The target is a ubiquitin-like domain-containing protein from Bdelloidea, possibly just one domain of it.

Target sequence: MSSKMHFLKLQIQYGGDVNELILSTNSSDPTVQELQQHIEKQLNIPTEVQRIMFKGQNLHEKPEGKLRRYGITNASLIRVVGRKQPIRR

Starting antibody Fv, with heavy (HC) and light (LC) chains each numbered sequentially: VH: QVQLKESGPGLVAPSQSLSITCTVSGLLLKYTLINWVRQPPGKGLEWLGMIAYKGTTAYNSTLKSRLSISKDNSKSQIFLKMNSLQTIDDARYYCVRMNLLKDIFEYWGQGTLVTVSA VL: QAVVTQESALTTSPGETVTLTCRSSTGAGMDFYLTNWVQEKPDHLFTGLIGATSNRLPGVPARFSGSLIGDKAALTITGAQTEDEAIYFCALEYENDDVFGGGTKLTVL

Here is the predicted structure of the unmutated complex.
């Protein structure tokens, strides 16, 4: 029995830029850790230096936390702080 | 109790390299960044770079070609190397622990004075 | 690159409330940054006060608070004391750099 893929479109504010991130997961309620992993892949910001905020809430403090409990839905604007790693090398 | 102590050479000849060691005692935390910051005499603070627990580094964008930060976890030491020093690099150099979960520069070393003299 | 601006100097009196501010030159409001506040006392004694805009480090007196006021981050000292005479730096992370403000010299007379 194949698992259902779920897609959550988020707007990631990083510095002065807003980037669309598509969170694809096997769960209808993904975790902060899953969000961190997608941010690392798309923005090249290692999870260990990510700070993630939504409506005054610090998500990175609880990586196992579920995104829906923070009120995150499609098109939610999430603020990310963290240093990018150089691509290659 | 967390303590940080910088150890450096004091005097450096122009165009030579600087090496400073930060020795950290006390708590070892996964969400720890060790930052390097300097303060030239009578001036403000300038961030130099950082190293995270798993080895992620970042450097001041205007200085990055001259900087290298590394660590030895078995000795609880963090190293700053800076190349091609000139008199504009005169400063007190600090290592600073940041707790990423609270995002706060919580513990500062006493700093080590570095003077570049002809 | 980002420039972080603070008042160069402020004067207050014991028991008064004083607010120090911190502003970036970027196009984003200060609510998009995690702001740190650091105190410098003689001789080169640095102490962290506030992280993530409003989180006070344990052991820092309760009279210190961090907040947002308009487009600025703010450090408020409610009931200033003579030992609060110091230089106060704010800092934020912008792209790959931490950027410190120039520091505010607070005089308590």
């Amino acid at each position: 029995m194949s698992s259902k893929m779920h897609f959550l479109k988020l707007q990631i504010q990083y510095g002065g830029d807003v980037n669309e991130l598509i969170l694809s997961t096997n769960s209808s309620d993904p975790t902060v850790q899953e969000l961190q992993q997608h941010i690392e892949k798309q923005l090249n910001i290692p999870t260990e230096v990510q700070r993630i905020m939504f409506k005054g809430q610090n998500l990175h403090e609880k990586p196992e936390g579920k995104l829906r409990r923070y009120g995150i839905t499609n098109a939610s604007l999430i603020r990310v702080v963290g240093r990018k790693q150089p691509i290659r090398r | 109790q967390v303590q940080l102590k910088e150890s450096g050479p004091g005097l450096v000849a122009p165009s030579q390299s600087l090496s400073i060691t930060c020795t950290v005692s006390g708590l070892l935390l996964k969400y720890t960044l060790i930052n390097w910051v300097r303060q030239p005499p009578g001036k403000g603070l300038e961030w130099l770079g950082m190293i995270a627990y798993k080895g992620t580094t970042a450097y001041n964008s205007t200085l990055k070609s001259r900087l290298s930060i590394s660590k030895d976890n078995s000795k609880s030491q963090i190293f700053l190397k800076m190349n091609s020093l000139q008199t504009i690099d005169d400063a007190r150099y600090y290592c600073v622990r940041m707790n990423l979960l609270k995002d706060i520069f919580e513990y500062w070393g006493q700093g080590t004075l570095v003077t570049v003299s002809a | 690159q980002a420039v972080v601006t603070q008042e160069s100097a402020l004067t207050t009196s014991p028991g008064e409330t004083v607010t120090l501010t911190c502003r970036s030159s970027t196009g984003a409001g200060m609510d998009f940054y995690l702001t740190n506040w650091v105190q410098e006392k003689p001789d080169h004694l640095f102490t962290g006060l506030i992280g993530a805009t409003s989180n006070r480090l344990p052991g820092v007196p309760a009279r210190f608070s961090g907040s947002l006021i308009g487009d600025k981050a703010a450090l408020t000292i409610t009931g200033a004391q003579t030992e609060d005479e110091a230089i106060y730096f704010c800092a934020l992370e912008y792209e790959n750099d931490d950027v410190f403000g120039g520091g505010t010299k607070l005089t308590v007379l």

None of these binders has been made or tested, so all structures and binding effects are computed predictions.

Problem: The starting design has no reliable pose from which to read contacts. Is HC G55->Q/T56->G/D103->N predicted to improve on it?

Solution: No, it is a predicted step backward. The mutant has no reliable pose either, so contacts offer no explanation.

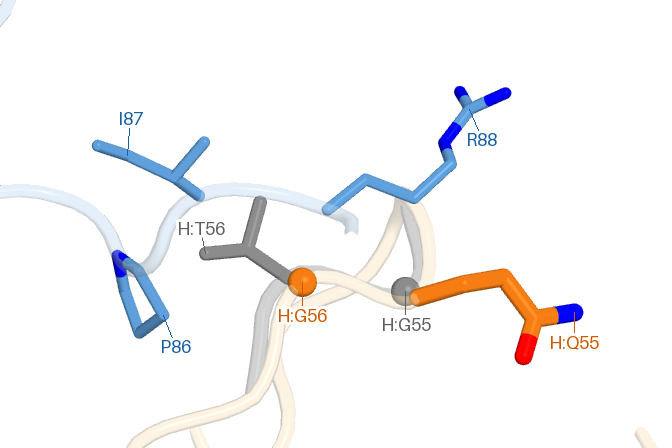
HC T56->G/G55->Q near target P86, I87 and R88, with the old binder laid onto the new pose, old side chains gray, new ones orange and target residues blue. Throughout, dashed lines are the polar contacts of just the one model drawn; the discussion ignores those that don't recur across predictions.

Problem: Again from the start, with contacts unknown, how would you describe the predicted impact of HC L33->I/LC E93->Q?

Solution: Negative, most likely. One mutation reshapes a hydrophobic side chain and the other removes a charge, but the pose remains uncertain and neither can be singled out.

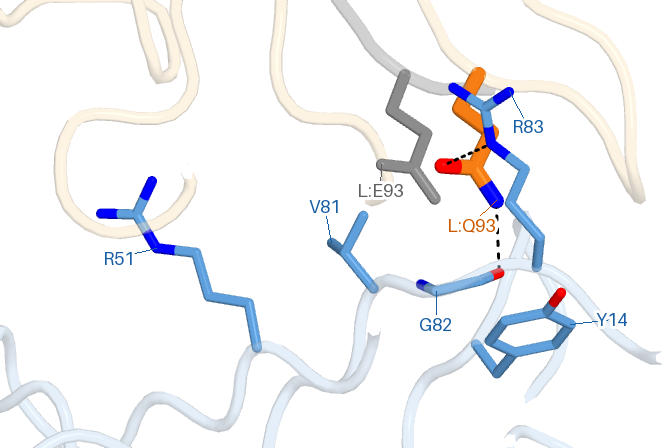
LC E93->Q with target Y14, R51, V81, G82 and R83.

Problem: Classify HC L29->F/LC D31->E/LC D98->S, also made on the unplaced starting design, as enhancing, reducing or neutral for predicted affinity.

Solution: Affinity-enhancing in the model, and this becomes the best design so far. A credible pose appears, with the LC E31 backbone hydrogen-bonding to target R79 and LC S98 to target R83. HC F29 has no consistent target contact. The new bonds may help, though the credit cannot be divided.

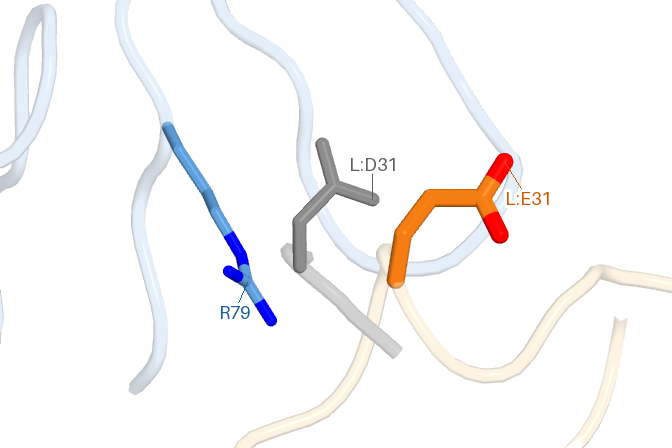
LC D31->E beside target R79.

Problem: HC L33 makes no stable target contact, and LC A28 only grazes target G16. What does HC L33->E/LC A28->V do to predicted affinity?

Solution: It raises predicted affinity, and both mutations are kept. HC E33 forms a salt bridge with target R83, while LC V28 rests against target G16. Pairing an acid with arginine and bringing a larger side chain up to glycine could each contribute.

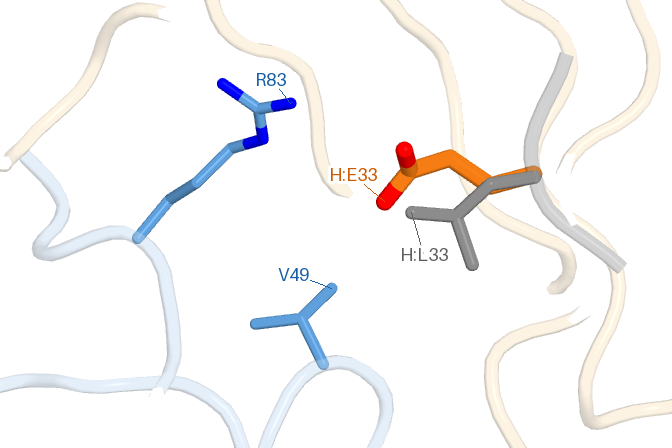
HC L33->E with target V49 and R83.

Problem: HC T57 hydrogen-bonds through its backbone to target Q85. Is HC T57->K expected to bind better than the best design so far?

Solution: Yes, it is a predicted improvement and carries forward. Lysine keeps the same backbone bond and adds nothing new, so the contacts leave the gain unexplained.

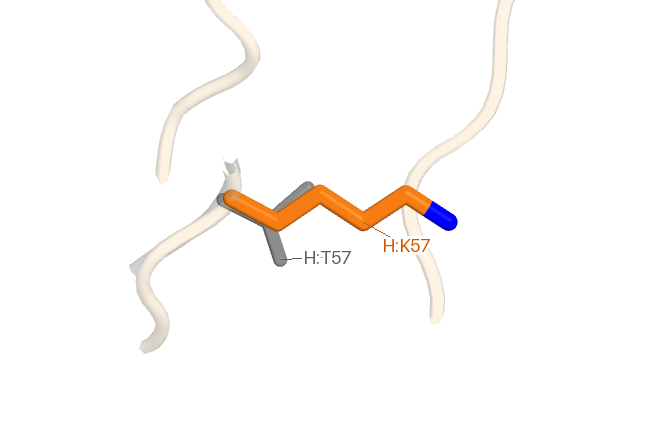
HC T57->K, with no target residue close enough to draw.

Problem: HC I104, in CDR-H3, has no lasting contact with the target. How would you describe the modelled impact of HC I104->Y?

Solution: Positive, most likely, and it is retained. Tyrosine also stays off the target, but contacts shift elsewhere. HC A58 now packs against target R83, the HC L101 backbone bonds to target H60, and HC K102 forms a salt bridge with target E61. Meanwhile HC L101 leaves target E61, LC F32 leaves target G15, and LC Y33 loses its backbone bond to target R79. The larger ring may act indirectly by repositioning the loop.

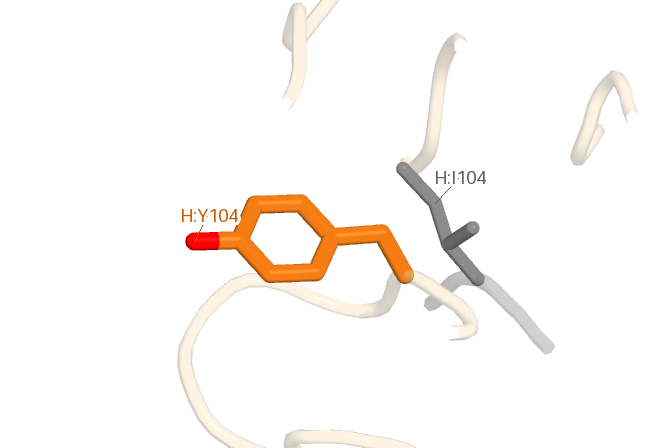
HC I104->Y, with no target residue within drawing range.

Problem: HC D103 packs against target R51 and forms a salt bridge with it, while LC F32 lies against target Q13 and R79. Classify HC D103->N/LC F32->L by its predicted effect on affinity.

Solution: Affinity-enhancing, by prediction, and both join the best design so far. HC N103 still packs on target R51, with a hydrogen bond replacing the salt bridge. LC L32 retains only target Q13, and HC L101 and K102 gain packing against target E61. A closer CDR-H3 fit may offset the lost charge pair. HC D103->N also appeared in the unsuccessful first mutant, so its value may depend on its companions.

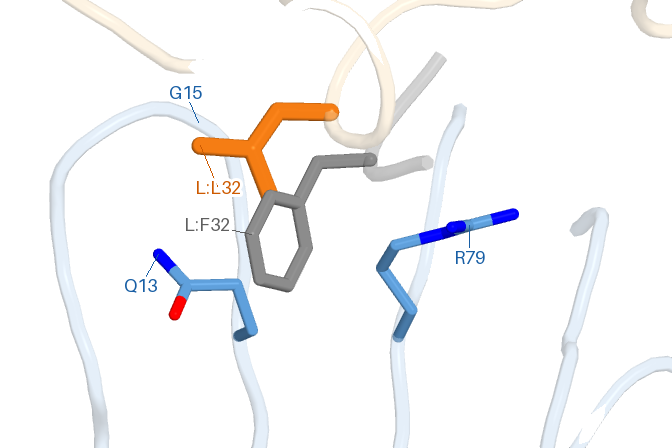
LC F32->L with target Q13, G15 and R79.

Problem: HC Y53 and K57 use their backbones to hydrogen-bond to target E48 and Q85, respectively. What does HC Y53->E/K57->R do to computed affinity?

Solution: It leaves computed affinity about the same and is not adopted. Both backbone bonds survive, which probably explains the tolerance for new side chains. The salt bridge from HC E33 to target R83, which had lapsed in the best design so far, returns without a net benefit.

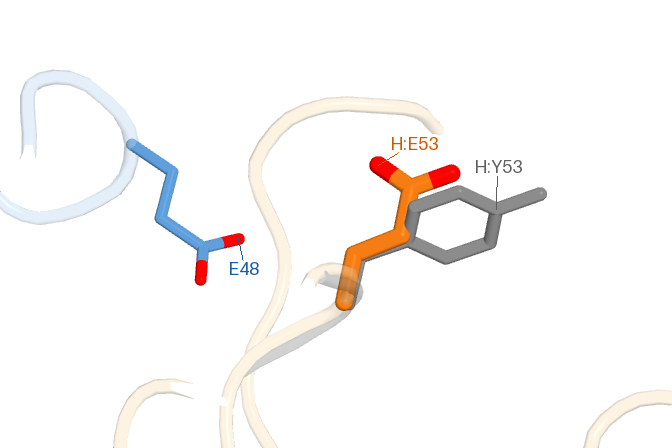
HC Y53->E beside target E48.

Problem: HC A52 packs against target E48, and the HC G55 backbone bonds to that same residue. Is HC A52->G/G55->S a predicted improvement?

Solution: No, it is a large predicted step backward, with no dependable pose, and is dropped. Removing the alanine methyl may cost packing, while replacing glycine may strain the CDR-H2 turn. Either could be responsible.

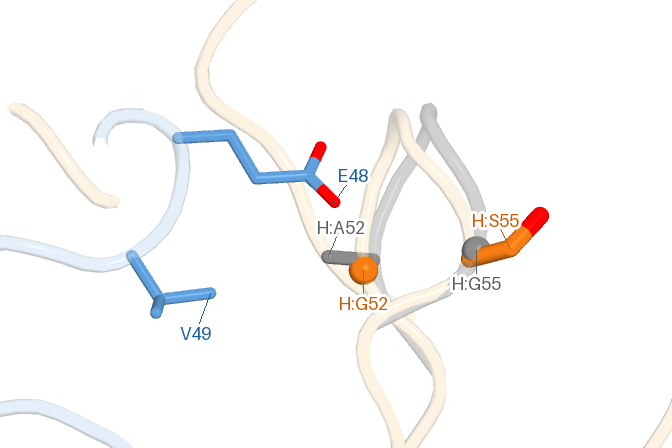
HC A52->G/G55->S laid onto the earlier design's pose, with target E48 and V49.

Problem: LC E93 forms salt bridges with target R51 and R83 and packs against target V81 and R83. How would you describe the predicted impact of LC E93->A?

Solution: Strongly negative, most likely, so glutamate stays. Alanine merely brushes target R51 and V81. HC Y53 and G55 also lose their backbone bonds to target E48, and HC L100 comes off target R51. HC E33 pairs with target R83 but does not make up the loss. This single mutation suggests that an acid reaching both arginines anchors the wider interface.

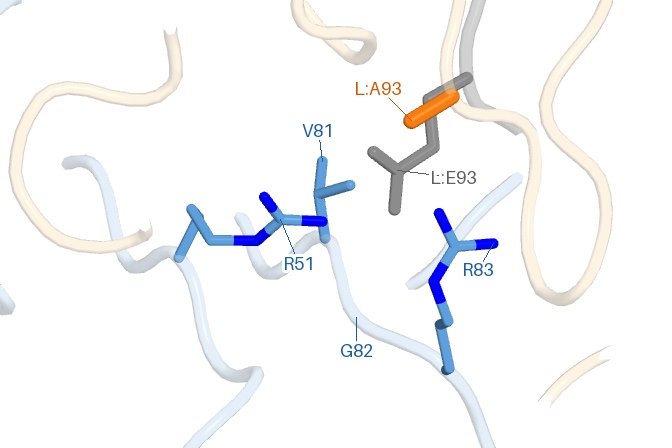
LC E93->A with target R51, V81, G82 and R83.

Problem: HC T56 packs against target P46, E48, V49 and Q85, bonding to E48 through both backbone and side chain. HC L100 lies against target V49 and R51. Classify the expected effect of HC T56->I/L100->Y on affinity.

Solution: Sharply affinity-reducing in the model, and not kept. The pose becomes uncertain. Isoleucine lacks the hydroxyl that bonds to target E48, and tyrosine may be too bulky for the leucine's space, but these effects are not separated.

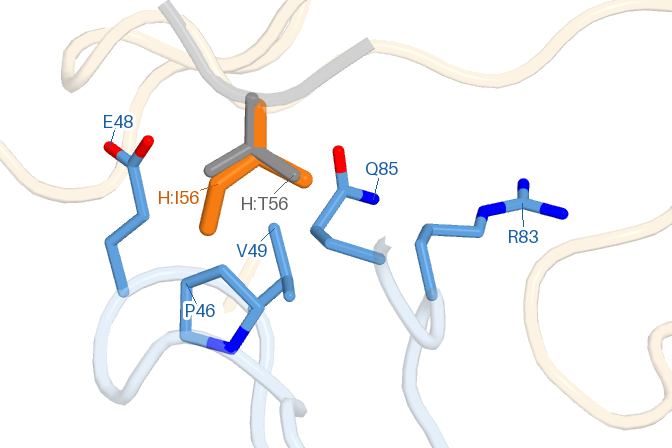
HC T56->I laid onto the earlier design's pose, with target P46, E48, V49, R83 and Q85.

Problem: HC L100 packs on target V49 and R51, and LC L32 on target Q13. What does HC L100->A/LC L32->D do to predicted affinity?

Solution: It reduces predicted affinity and is set aside. HC A100 only skims target E48, R51 and H60. LC D32 hydrogen-bonds to target Q13 and HC E33 gains a salt bridge with target R51, while LC N96 loses its bond to target Y14. The new polar contacts apparently do not replace the leucines' packing.

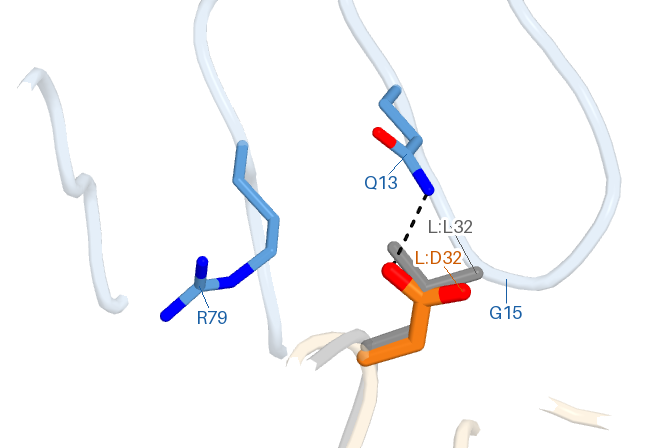
LC L32->D with target Q13, G15 and R79.

Problem: HC A58 packs on target R83, and HC N103 packs on and bonds to target R51. LC N96 packs on target R83 and K84 and hydrogen-bonds to target Y14, R83 and the K84 backbone. Is HC A58->Q/HC N103->A/LC N96->S predicted to improve binding?

Solution: No, predicted binding falls a long way, and none is kept. HC Q58 holds target R83 and adds a bond to the target K84 backbone, and HC E33 pairs with R83. However, HC A103 hardly reaches target R51, and LC S96 keeps its bonds to target R83 and K84 but loses the packing and the Y14 bond. HC Y53 and G55 release target E48, and HC L100 leaves target R51. Shortening both asparagines plausibly loosens the whole fit.

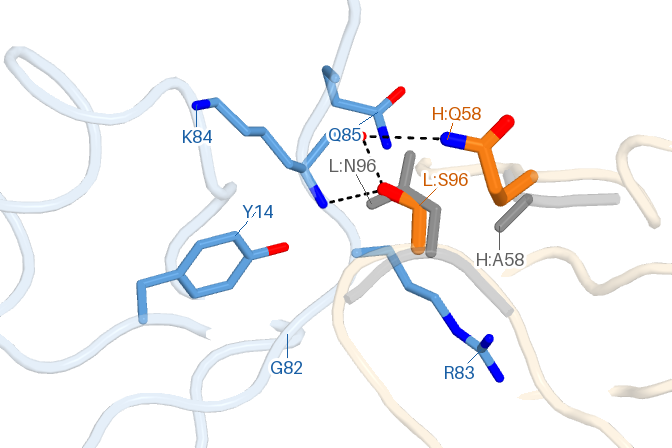
LC N96->S and HC A58->Q with target Y14, G82, R83, K84 and Q85.

Problem: The HC K57 backbone bonds to target Q85, and LC E93 bridges target R51 and R83. LC E95 packs on target Y14 and G15, close to the like charge of target D17. How would you describe the computed impact of HC K57->I/LC E93->W/LC E95->G?

Solution: Very negative, most likely, and the mutant is discarded. HC I57 has no regular contact, LC W93 packs on target R83 without salt bridges, and LC G95 just grazes target Y14 and G82. HC M50 leaves target R83, and HC Y53 and G55 release target E48. Given the alanine result at LC 93, losing that acid may be enough to mask any relief of repulsion near target D17.

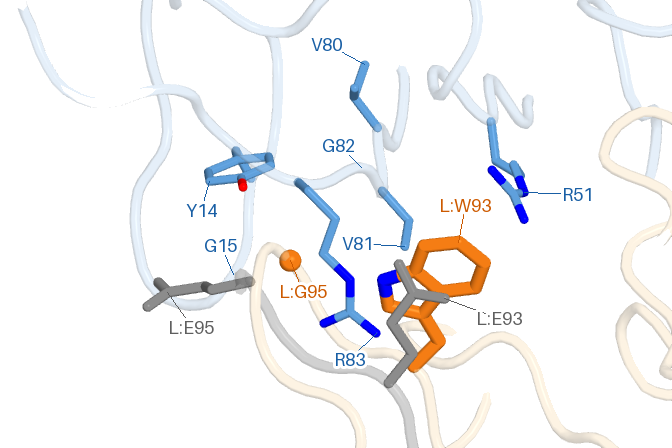
LC E95->G/E93->W with target Y14, G15, R51, V80, V81, G82 and R83.

Problem: LC L32 rests against target Q13. Classify LC L32->I as enhancing, reducing or neutral for predicted affinity.

Solution: Strongly affinity-reducing, by prediction, so leucine stays. No trustworthy pose remains, which the modest original contact does not explain. Unlike phenylalanine, leucine and aspartate, which all allow a pose here, isoleucine branches next to the backbone and may distort CDR-L1.

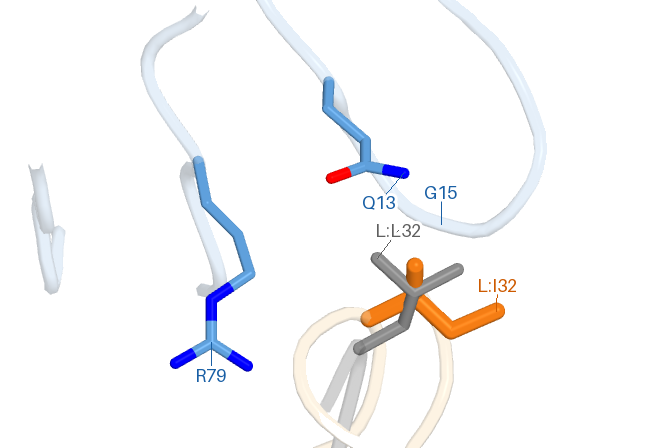
LC L32->I with target Q13, G15 and R79.

Problem: LC S98 hydrogen-bonds to target R83. What does LC S98->N do to modelled affinity?

Solution: It leaves modelled affinity essentially alone, and serine is retained. Asparagine makes only a glancing contact with target R83. The bond seems dispensable, perhaps because several other binder residues hold that arginine.

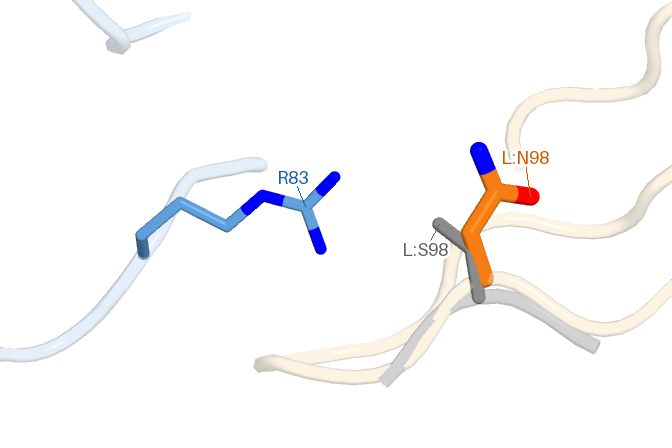
LC S98->N beside target R83.

Problem: HC A58 packs on target R83. HC L101 packs on target H60 and E61 and bonds to H60 through its backbone. Is HC A58->D/L101->I a predicted improvement over the best design so far?

Solution: No, it is a major predicted setback and is not carried forward. The model cannot place the binder reliably. Aspartate may be poorly accommodated despite the nearby arginine, or isoleucine's branching may disturb CDR-H3.

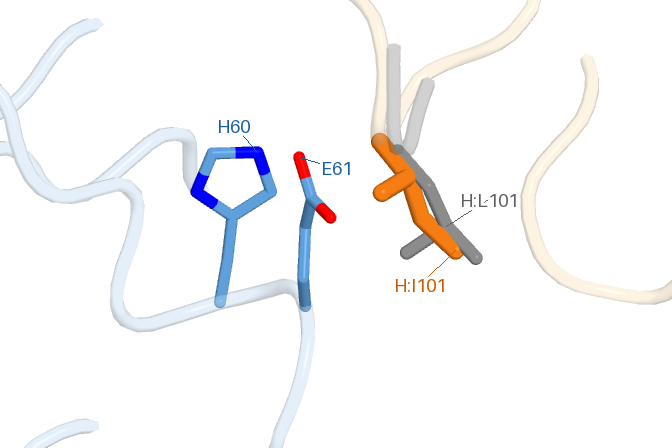
HC L101->I laid onto the earlier design's pose, with target H60 and E61.

Problem: The HC G55 backbone hydrogen-bonds to target E48. How would you describe the predicted impact of HC G55->L?

Solution: Severely negative, most likely, so glycine stays. The pose is no longer dependable. This turn may need a backbone shape that glycine adopts easily, or lack room for a side chain. Either fits the earlier glutamine and serine mutants, although those carry other mutations too.

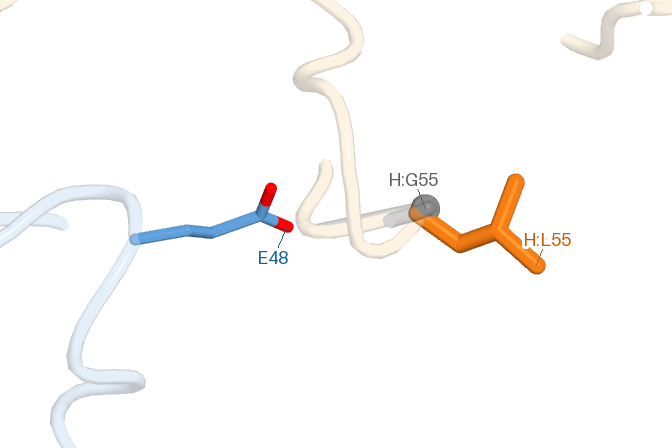
HC G55->L laid onto the earlier design's pose, with target E48.

The best design overall carries HC L29->F/L33->E/T57->K/D103->N/I104->Y and LC A28->V/D31->E/F32->L/D98->S. It has a confidently modelled interface and is predicted to bind far better than the start.

Final sequence: VH: QVQLKESGPGLVAPSQSLSITCTVSGLLFKYTEINWVRQPPGKGLEWLGMIAYKGTKAYNSTLKSRLSISKDNSKSQIFLKMNSLQTIDDARYYCVRMNLLKNYFEYWGQGTLVTVSA VL: QAVVTQESALTTSPGETVTLTCRSSTGVGMELYLTNWVQEKPDHLFTGLIGATSNRLPGVPARFSGSLIGDKAALTITGAQTEDEAIYFCALEYENDSVFGGGTKLTVL

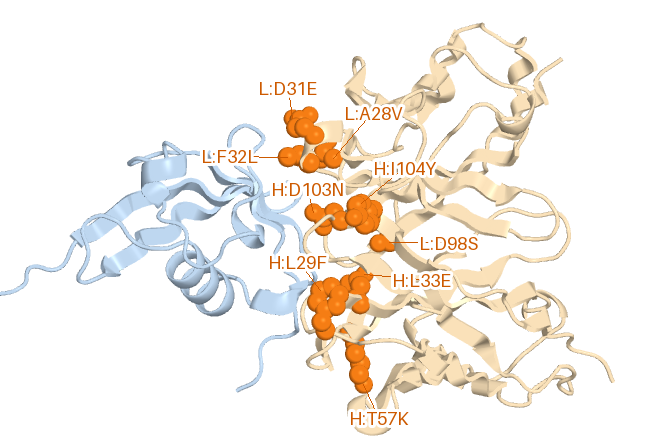
The final complex, with the target pale blue, the binder pale orange and side chains that differ from the start as orange spheres.

The predictions favor a binder that surrounds target R51 and R83. LC E93 supplies an acid reaching both, HC L100 and N103 and LC L34 pack against R51, and HC W47, M50 and A58 and LC N96 pack against R83. At target E48 they favor a CDR-H2 turn offering backbone hydrogen bonds, with glycine at HC 55 and, less certainly, alanine at HC 52 and threonine's hydroxyl at HC 56.

Toward the edges, the favored design sets HC L101 and the positive HC K102 against target H60 and E61, LC L32 against target Q13, and the LC N96 amide against target Y14. Tyrosine at HC 104 and lysine at HC 57 improve predicted binding without new contacts of their own, while HC 53 and LC 98 appear more tolerant.

The clearest things to avoid are removing the LC 93 acid, adding bulk at HC 55 and placing isoleucine at LC 32. Combined mutants also caution against resizing HC L100 or shortening HC N103 and LC N96. In these models, an extra salt bridge does not make up for a loosened fit.